Side chain changes in a nanobody against an Aeromonas DUF3630 family protein

Target sequence: MDEASGTLLLAHHNLDWDNFPALAAGLLDEWELELLLQDSGADRHSWQLGFEGTRIWLHFEHYSGCWLSADDEEGRATLRWLSQRYKD

Starting nanobody (VHH): EVQLVESGGGLVQPGGSLRLSCAASGVTSTNTIMGWFRQAPGKGREFVATHRRNDDYERTNYADSVKGRFTISRDNAGNSVYLQMNSLRAEDTAVYYCLFLYYPSPDSTRLKIYWGQGTQVTVSS

Here is the predicted structure of the unmutated complex.
Amino acid sequence: MDEASGTLLLAHHNLDWDNFPALAAGLLDEWELELLLQDSGADRHSWQLGFEGTRIWLHFEHYSGCWLSADDEEGRATLRWLSQRYKD
Amino acid sequence: EVQLVESGGGLVQPGGSLRLSCAASGVTSTNTIMGWFRQAPGKGREFVATHRRNDDYERTNYADSVKGRFTISRDNAGNSVYLQMNSLRAEDTAVYYCLFLYYPSPDSTRLKIYWGQGTQVTVSS
Repeated sequence: MDEASGTLLLAHHNLDWDNFPALAAGLLDEWELELLLQDSGADRHSWQLGFEGTRIWLHFEHYSGCWLSADDEEGRATLRWLSQRYKD
Repeated sequence: EVQLVESGGGLVQPGGSLRLSCAASGVTSTNTIMGWFRQAPGKGREFVATHRRNDDYERTNYADSVKGRFTISRDNAGNSVYLQMNSLRAEDTAVYYCLFLYYPSPDSTRLKIYWGQGTQVTVSS
């Protein structure tokens, strides 16, 4: 996790715009996240996720890859906890 | 409202074949993704294959570990998805879960996600 920016990079082999929704659904199930809102453009996805009352974002962009982010400190603490629990 | 019915699992020898089926009911969208994940004991759910379809577009995706051995297909009505599994190996042993993603309308911000109850596939000599 990048503490300065409050982002958590996700590495997925062969991830692209078309397969992102299915792989994201798998992530939500494994990490016990709830899908709150979804917005997709021609080359991007932005999903707002819920975890125990906090809100975080899941992003995809073709050249930037896939990452989680948070708008506030509670969300950043949630990402830190998820990273430690699921990414070692 | 949406219901998923999985079938086709079982016990098979290495090198054998199985065909999984998943039927969805209670949905009328033309923009859907159906597919399969699997979960071996002590592990998280692993992506296997998906079939994405909308009005003018279809695309399949496979995990590298199953390419060339597994084939995903969908009936013409789009309510059922199938996974033909050939050349099965012991490492394919898992509970296989049907995944259904559904967009209620073109401008909806609510993607619907449904998982099946799972069907056991056991590959053992």

The site on this DUF3630 family protein ran from a loop (His13, Asn14, Asp16) across a helical stretch (Trp17 to Glu30) to strands carrying Leu35 to Gln38 and Trp47. Numbering is sequential along each chain. All structures and binding outcomes here were computer predictions, with nothing measured. Each design was compared with the parent sequence, meaning the best one up to that point, and changes were carried forward only where stated.

The first design put tyrosine in place of Arg52 in CDR2, with isoleucine in place of Leu101 and phenylalanine in place of Leu111 in CDR3. It was expected to be a much weaker binder. Arg52 had hydrogen bonded to the target's Asp18 backbone, while the leucines had rested on its Pro21, Ala22 and Trp47. No reliable complex emerged, and no single change could be blamed.

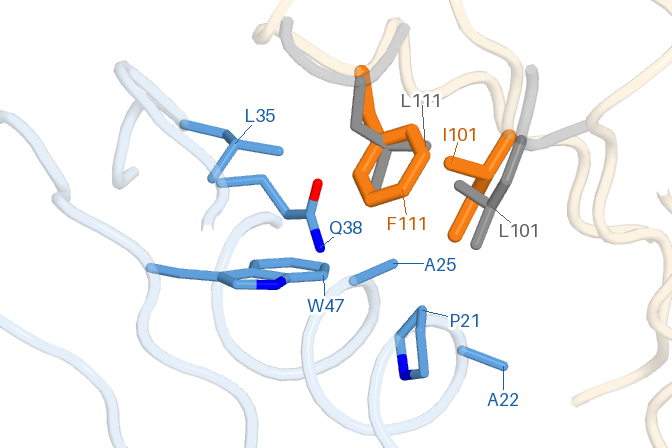
Isoleucine at 101 and phenylalanine at 111 near target Pro21, Ala22 and Trp47, with old side chains gray, new ones orange and target residues blue. Here and below, any dashes link polar atoms that lie close in one sampled model; the discussion ignores those that don't recur across predictions.

Alanine in place of Thr109 in CDR3 was predicted to be tolerated. Threonine had only grazed the target's Gln38, and alanine formed a backbone-to-backbone hydrogen bond with it, suggesting that the threonine side chain contributed little.

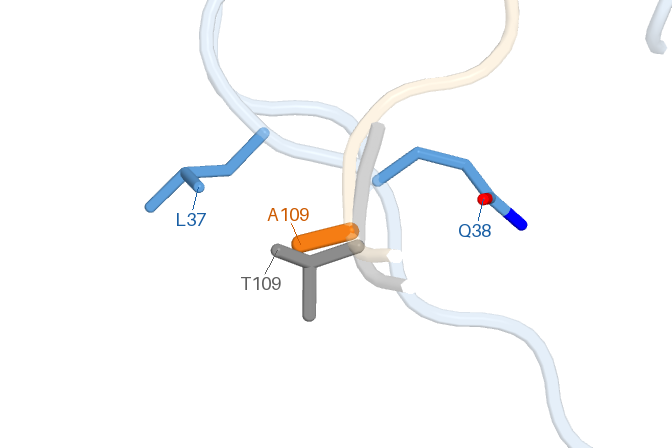
Alanine at 109 beside target Leu37 and Gln38.

Glutamine in place of Leu99 with histidine in place of Tyr103, both in CDR3, was predicted to be severely damaging. Leu99 had covered the target's Ala22 and Ala25, whereas Tyr103 had just brushed Pro21 and Gln38. A polar amide may have suited those alanines poorly, but the changes were not separated and the binding mode was unresolved.

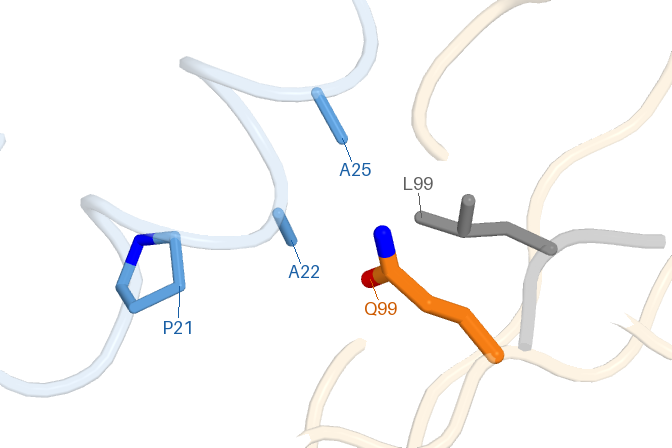
Glutamine at 99 near target Pro21, Ala22 and Ala25.

Leucine in place of Ile33 in CDR1, plus isoleucine in place of Thr109, was predicted to destabilize the complex greatly. Ile33 had sat against the target's Pro21, and Thr109 at the edge of Gln38. The nanobody could no longer be placed reliably, which those contacts did not readily explain.

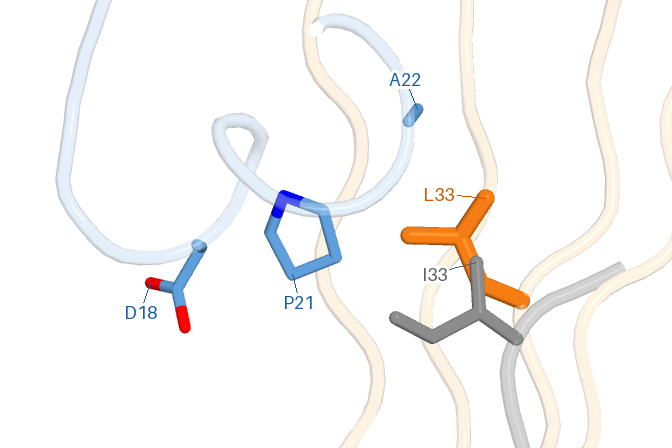
Leucine at 33 near target Asp18, Pro21 and Ala22.

With aspartate in place of Leu101, the nanobody was expected to be a far weaker binder. Leucine had lain over the target's Pro21 and Ala22, and no convincing arrangement survived its loss. Burying a carboxylate against nonpolar side chains costs it its water with nothing in return, which was the likely problem.

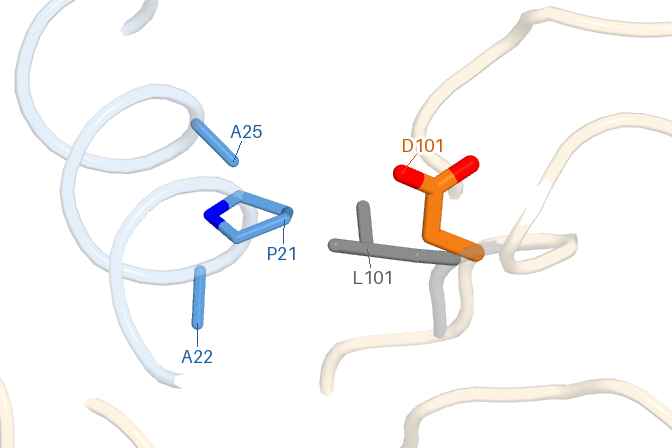
Aspartate at 101, laid onto the earlier pose, near target Pro21, Ala22 and Ala25.

Histidine in place of Arg59 in CDR2 was predicted to be advantageous. Arginine had formed salt bridges with the target's Asp16 and Asp18; histidine lay against both and hydrogen bonded to Asp16. The nanobody also gained hydrogen bonds from Asn61 to target Asp16 and from the Tyr62 backbone to target Asn14. The shorter side chain may have let this region settle closer. This became the parent sequence.

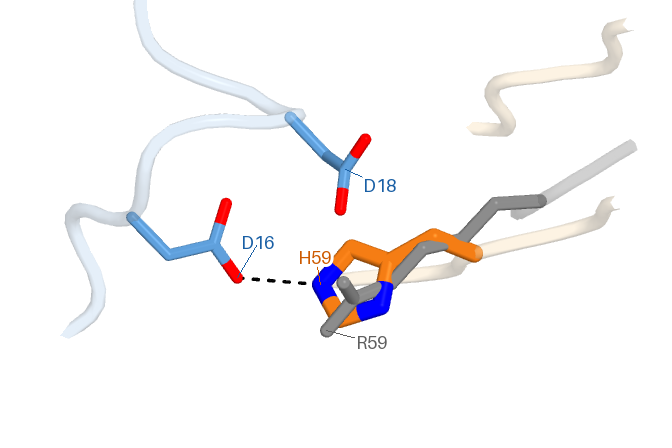
Histidine at 59 beside target Asp16 and Asp18.

Next came isoleucine in place of Leu101, leucine in place of Arg110 and valine in place of Leu111, together predicted to stabilize the complex. Ile101 kept the target's Pro21 but lost Ala22. Leu110 gave up arginine's hydrogen bond to the target's Leu36 backbone and only skimmed Gln38, while Val111 moved from Trp47 to Leu35 and Gln38.

The nanobody's Ser108 and Thr109 gained hydrogen bonds involving backbone atoms with target Gln38, and Ile113 reached target Trp47, although bonds to target Asn14 and Asp16 were lost. A better fit of CDR3 along the strand may have outweighed those losses. All three changes entered the parent sequence.

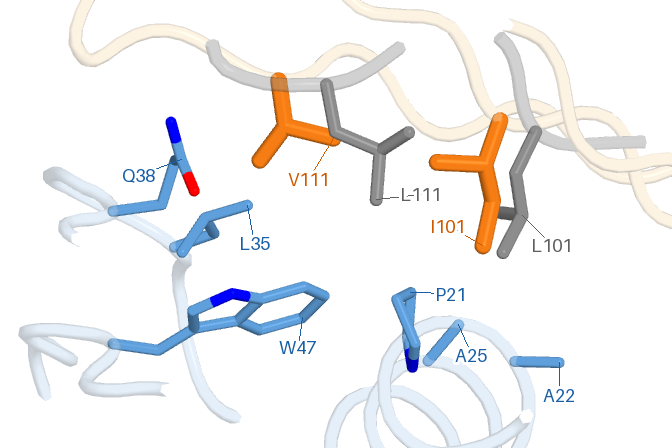
Isoleucine at 101 and valine at 111 near target Pro21, Leu35, Gln38 and Trp47.

Serine in place of Thr30 in CDR1 left predicted binding essentially unchanged. Neither residue made lasting contact with the target.

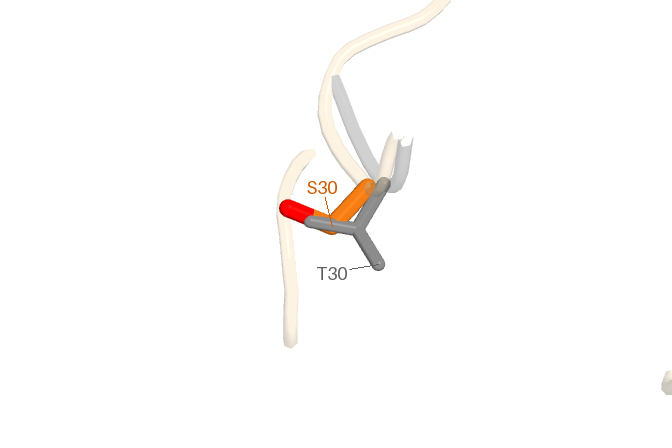
Serine at 30, with no target residue close enough to draw.

A design with glutamine in place of Arg52, phenylalanine in place of Leu99 and histidine in place of Thr109 was expected to be a much weaker binder. It removed Arg52's salt bridge to the target's Asp18, added bulk over Ala22 and Ala25, and altered a residue whose backbone had bonded to Gln38. Any of these could have caused the loss of a dependable complex.

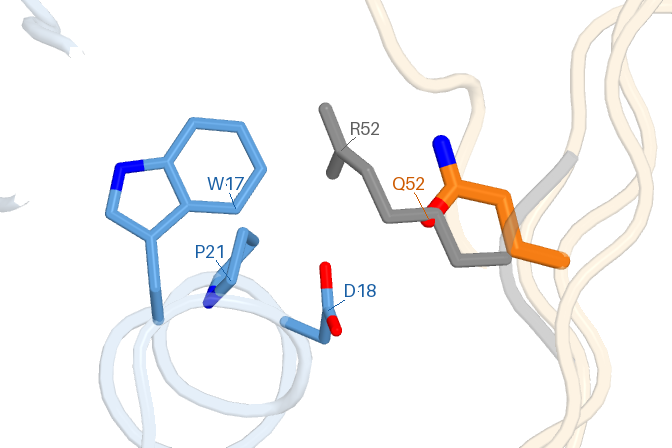
Glutamine at 52 near target Trp17, Asp18 and Pro21.

Phenylalanine in place of Leu99, this time with threonine in place of Val111, was predicted to be highly damaging. Docking became uncertain. The ring may have crowded the target's Ala22 and Ala25, or threonine's hydroxyl may have been unwelcome where valine had touched the target's Leu35 and Gln38.

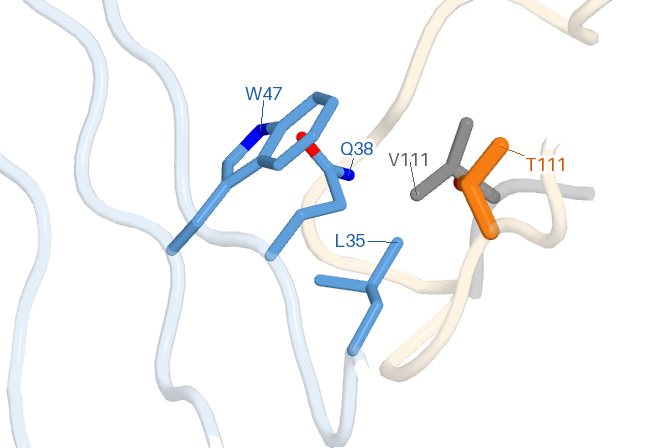
Threonine at 111, laid onto the earlier pose, near target Leu35, Gln38 and Trp47.

In CDR2, tryptophan in place of Thr50 with asparagine in place of Tyr57 was predicted to destabilize the complex badly. Thr50 had lightly touched the target's Ala22, and Tyr57 had hydrogen bonded to Asp18. No credible complex formed, perhaps because the indole lacked room, though the shorter asparagine could also have mattered.

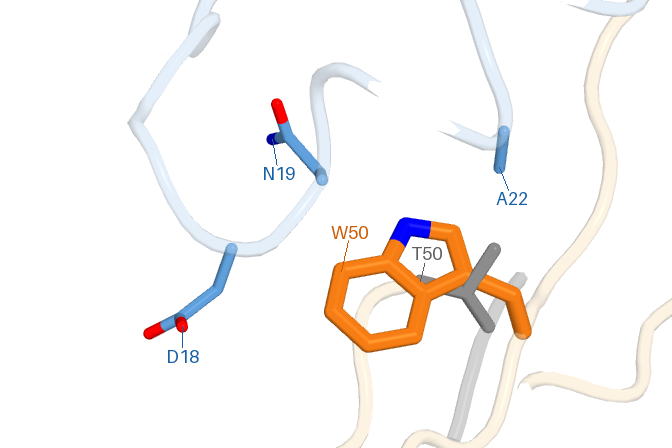
Tryptophan at 50 near target Asp18, Asn19 and Ala22.

Tyrosine in place of Ile33 and tryptophan in place of Leu99 gave what was expected to be a far weaker binder. The original residues had fitted against the target's Pro21, Ala22 and Ala25. Two large rings may have held that helix away, but without a trustworthy structure this remained an inference.

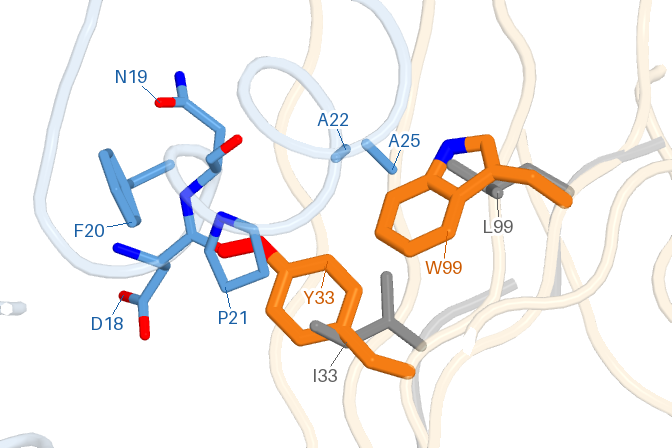
Tyrosine at 33 and tryptophan at 99 near target Pro21, Ala22 and Ala25.

With asparagine in place of Pro106 and glutamate in place of Thr109, both in CDR3, the nanobody was expected to be a stronger binder. Neither new residue held a target contact, and Thr109's backbone bond to the target's Gln38 disappeared, along with some neighboring CDR3 contacts. However, His59 regained target Asp16, Tyr62 regained Asn14, and Ile101 regained Ala22. The effect seemed indirect, possibly through the loop's shape. Both changes joined the parent sequence, in which Leu110 now lay along target Leu35 to Gln38.

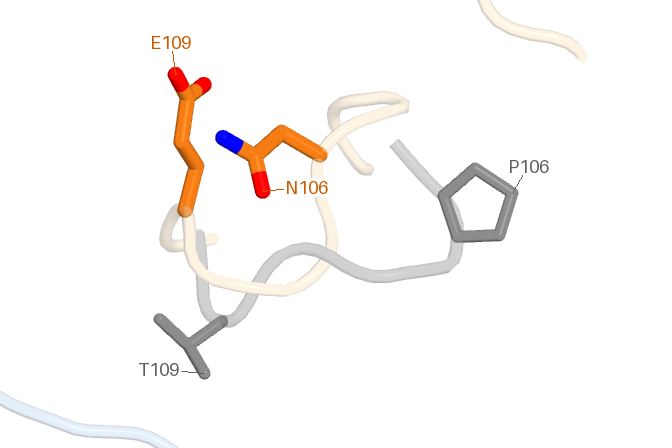
Asparagine at 106 and glutamate at 109, with the old binder laid onto the new pose and no target residue close enough to draw.

Arginine in place of His59, aspartate in place of Ile101 and arginine in place of Leu110 were together predicted to be very damaging, and left no well-defined complex. The old residues had engaged the target's Asp16 and Asp18, Pro21 and Ala22, and Leu35 to Gln38, respectively. Both arginines had been present in the starting nanobody, so aspartate, already harmful alone in prediction, was the likeliest cause.

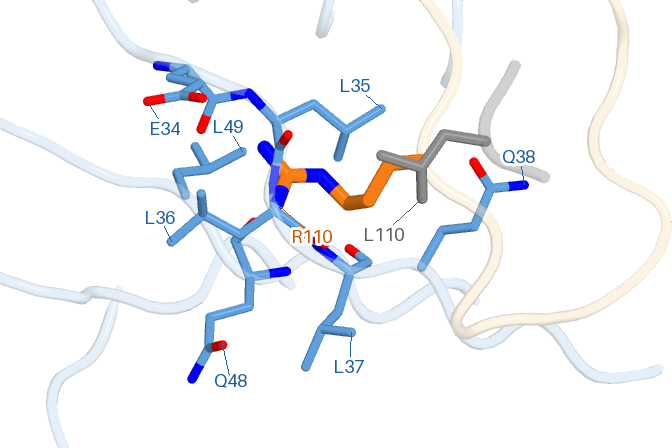
Arginine at 110, laid onto the earlier pose, along target Leu35 to Gln38.

Valine in place of Ile101 was predicted to be tolerated. Isoleucine had covered the target's Pro21 and Ala22, while valine only just reached Pro21. Staying nonpolar apparently mattered more here than filling the space.

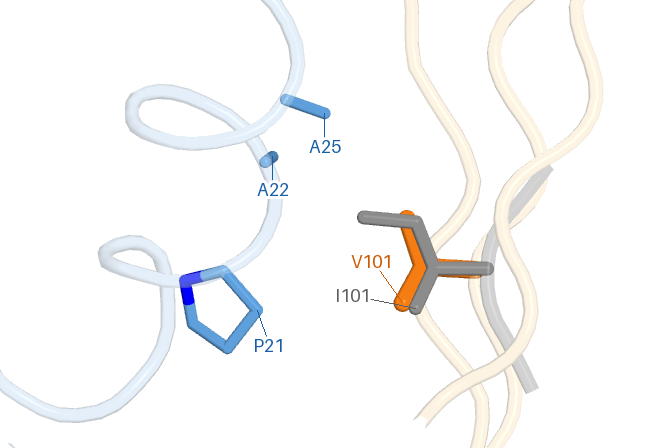
Valine at 101 near target Pro21, Ala22 and Ala25.

Another design had tyrosine in place of Asp56 in CDR2, arginine in place of Leu110 and lysine in place of Val111. It was predicted to destabilize the complex sharply. Asp56 had made no stable contact, but Leu110 had lined the target's strand, and Val111 had touched its Trp47 and bonded through the backbone to Gln38. Two charges on this largely nonpolar patch were a plausible, unisolated reason that no clear binding mode remained.

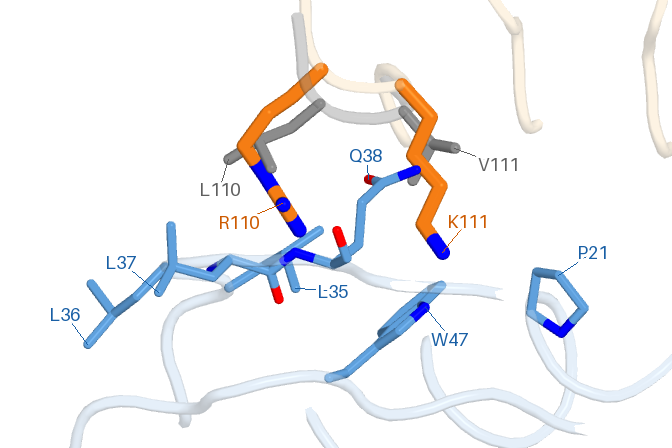
Arginine at 110 and lysine at 111, laid onto the earlier pose, near target Leu35 to Gln38 and Trp47.

Lysine in place of Arg52 with phenylalanine in place of Tyr57 made no real difference to predicted binding. Lysine preserved the salt bridge to the target's Asp18, while phenylalanine lost tyrosine's hydrogen bond and contact there. Elsewhere, the nanobody's Asp107 bonded to the target's Ser40 backbone but approached the like-charged Asp39. Tyrosine's hydroxyl seemed dispensable in this setting.

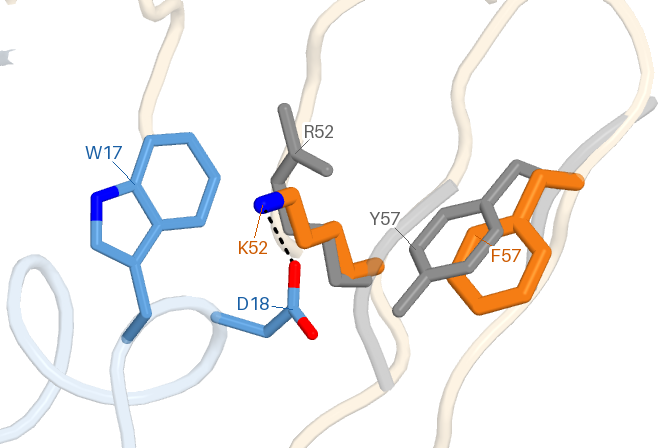
Lysine at 52 and phenylalanine at 57 near target Trp17 and Asp18.

Glutamate in place of Leu110 was predicted to be severely damaging. Leucine had run along the target's Leu35, Leu36, Leu37 and Gln38; glutamate held none of them, and the neighboring Val111 lost its backbone bond to Gln38. New contacts from the nanobody's Tyr103 did not compensate. A negative charge probably fitted poorly on this leucine-rich strand of an acidic target.

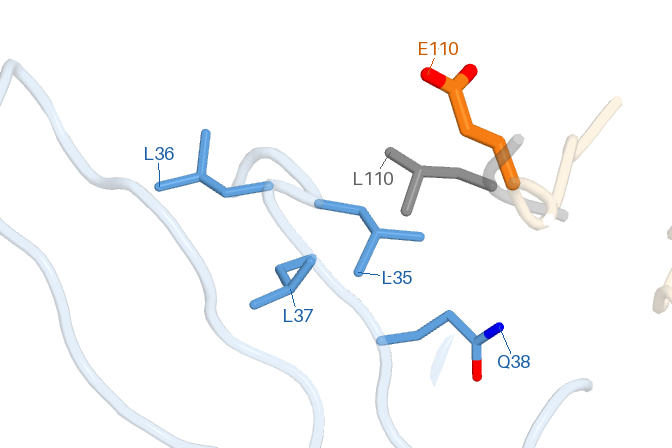
Glutamate at 110 beside target Leu35 to Gln38.

With glutamine in place of Arg52 alone, the nanobody was expected to be a weaker binder. The salt bridge to the target's Asp18 dwindled to a faint touch, and His59 and Asn61 lost their hydrogen bonds to target Asp16. Since lysine had been tolerated, positive charge appeared to be the useful feature.

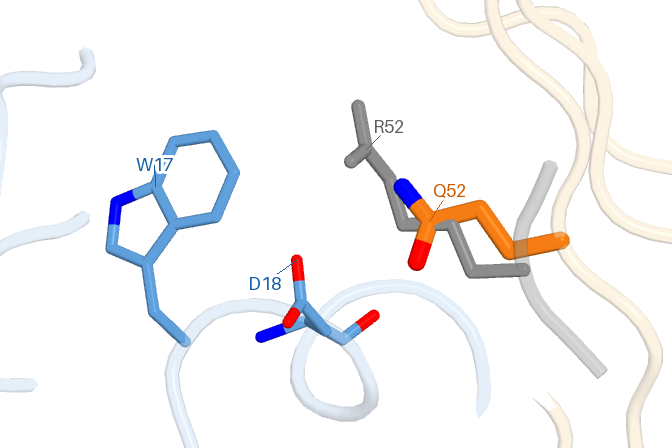
Glutamine at 52 near target Trp17 and Asp18.

The best design overall carried His59, Ile101, Asn106, Glu109, Leu110 and Val111. It had a confidently modelled interface and was expected to be a much stronger binder than the starting nanobody.

Final sequence: EVQLVESGGGLVQPGGSLRLSCAASGVTSTNTIMGWFRQAPGKGREFVATHRRNDDYEHTNYADSVKGRFTISRDNAGNSVYLQMNSLRAEDTAVYYCLFIYYPSNDSELVKIYWGQGTQVTVSS

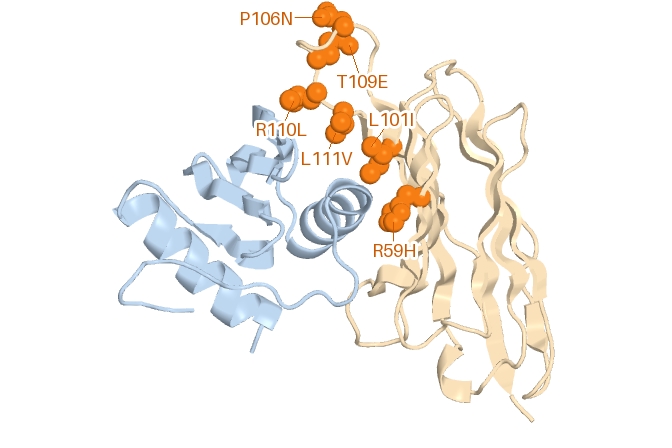
The final complex, with the target pale blue, the nanobody pale orange and side chains that differ from the start as orange spheres.

On the target's polar side, the predictions favored arginine or lysine at nanobody position 52 for Asp18, and histidine at 59 for Asp16. Framework residues Asn61, Tyr62, Asp64 and Lys67 added hydrogen bonds around target Asn14, Asp16 and Asn19, and Arg45 paired with target Asp29, though none of these was varied.

Over the target's Pro21, Ala22 and Ala25, they favored moderately sized aliphatic residues at nanobody positions 33, 99 and 101, flanked by Phe37, Phe47, Ile113 and Trp115. Along the target's strands, they favored nanobody Leu110 and Val111, with Asn106 and Glu109 helping as a pair without direct contact. The clearest things to avoid were acidic residues at 101 or 110 and loss of the charge at 52. Large rings at 33, 50, 99 or 111, and any replacement of Leu99, also accompanied poor predictions, but only in combination with other changes.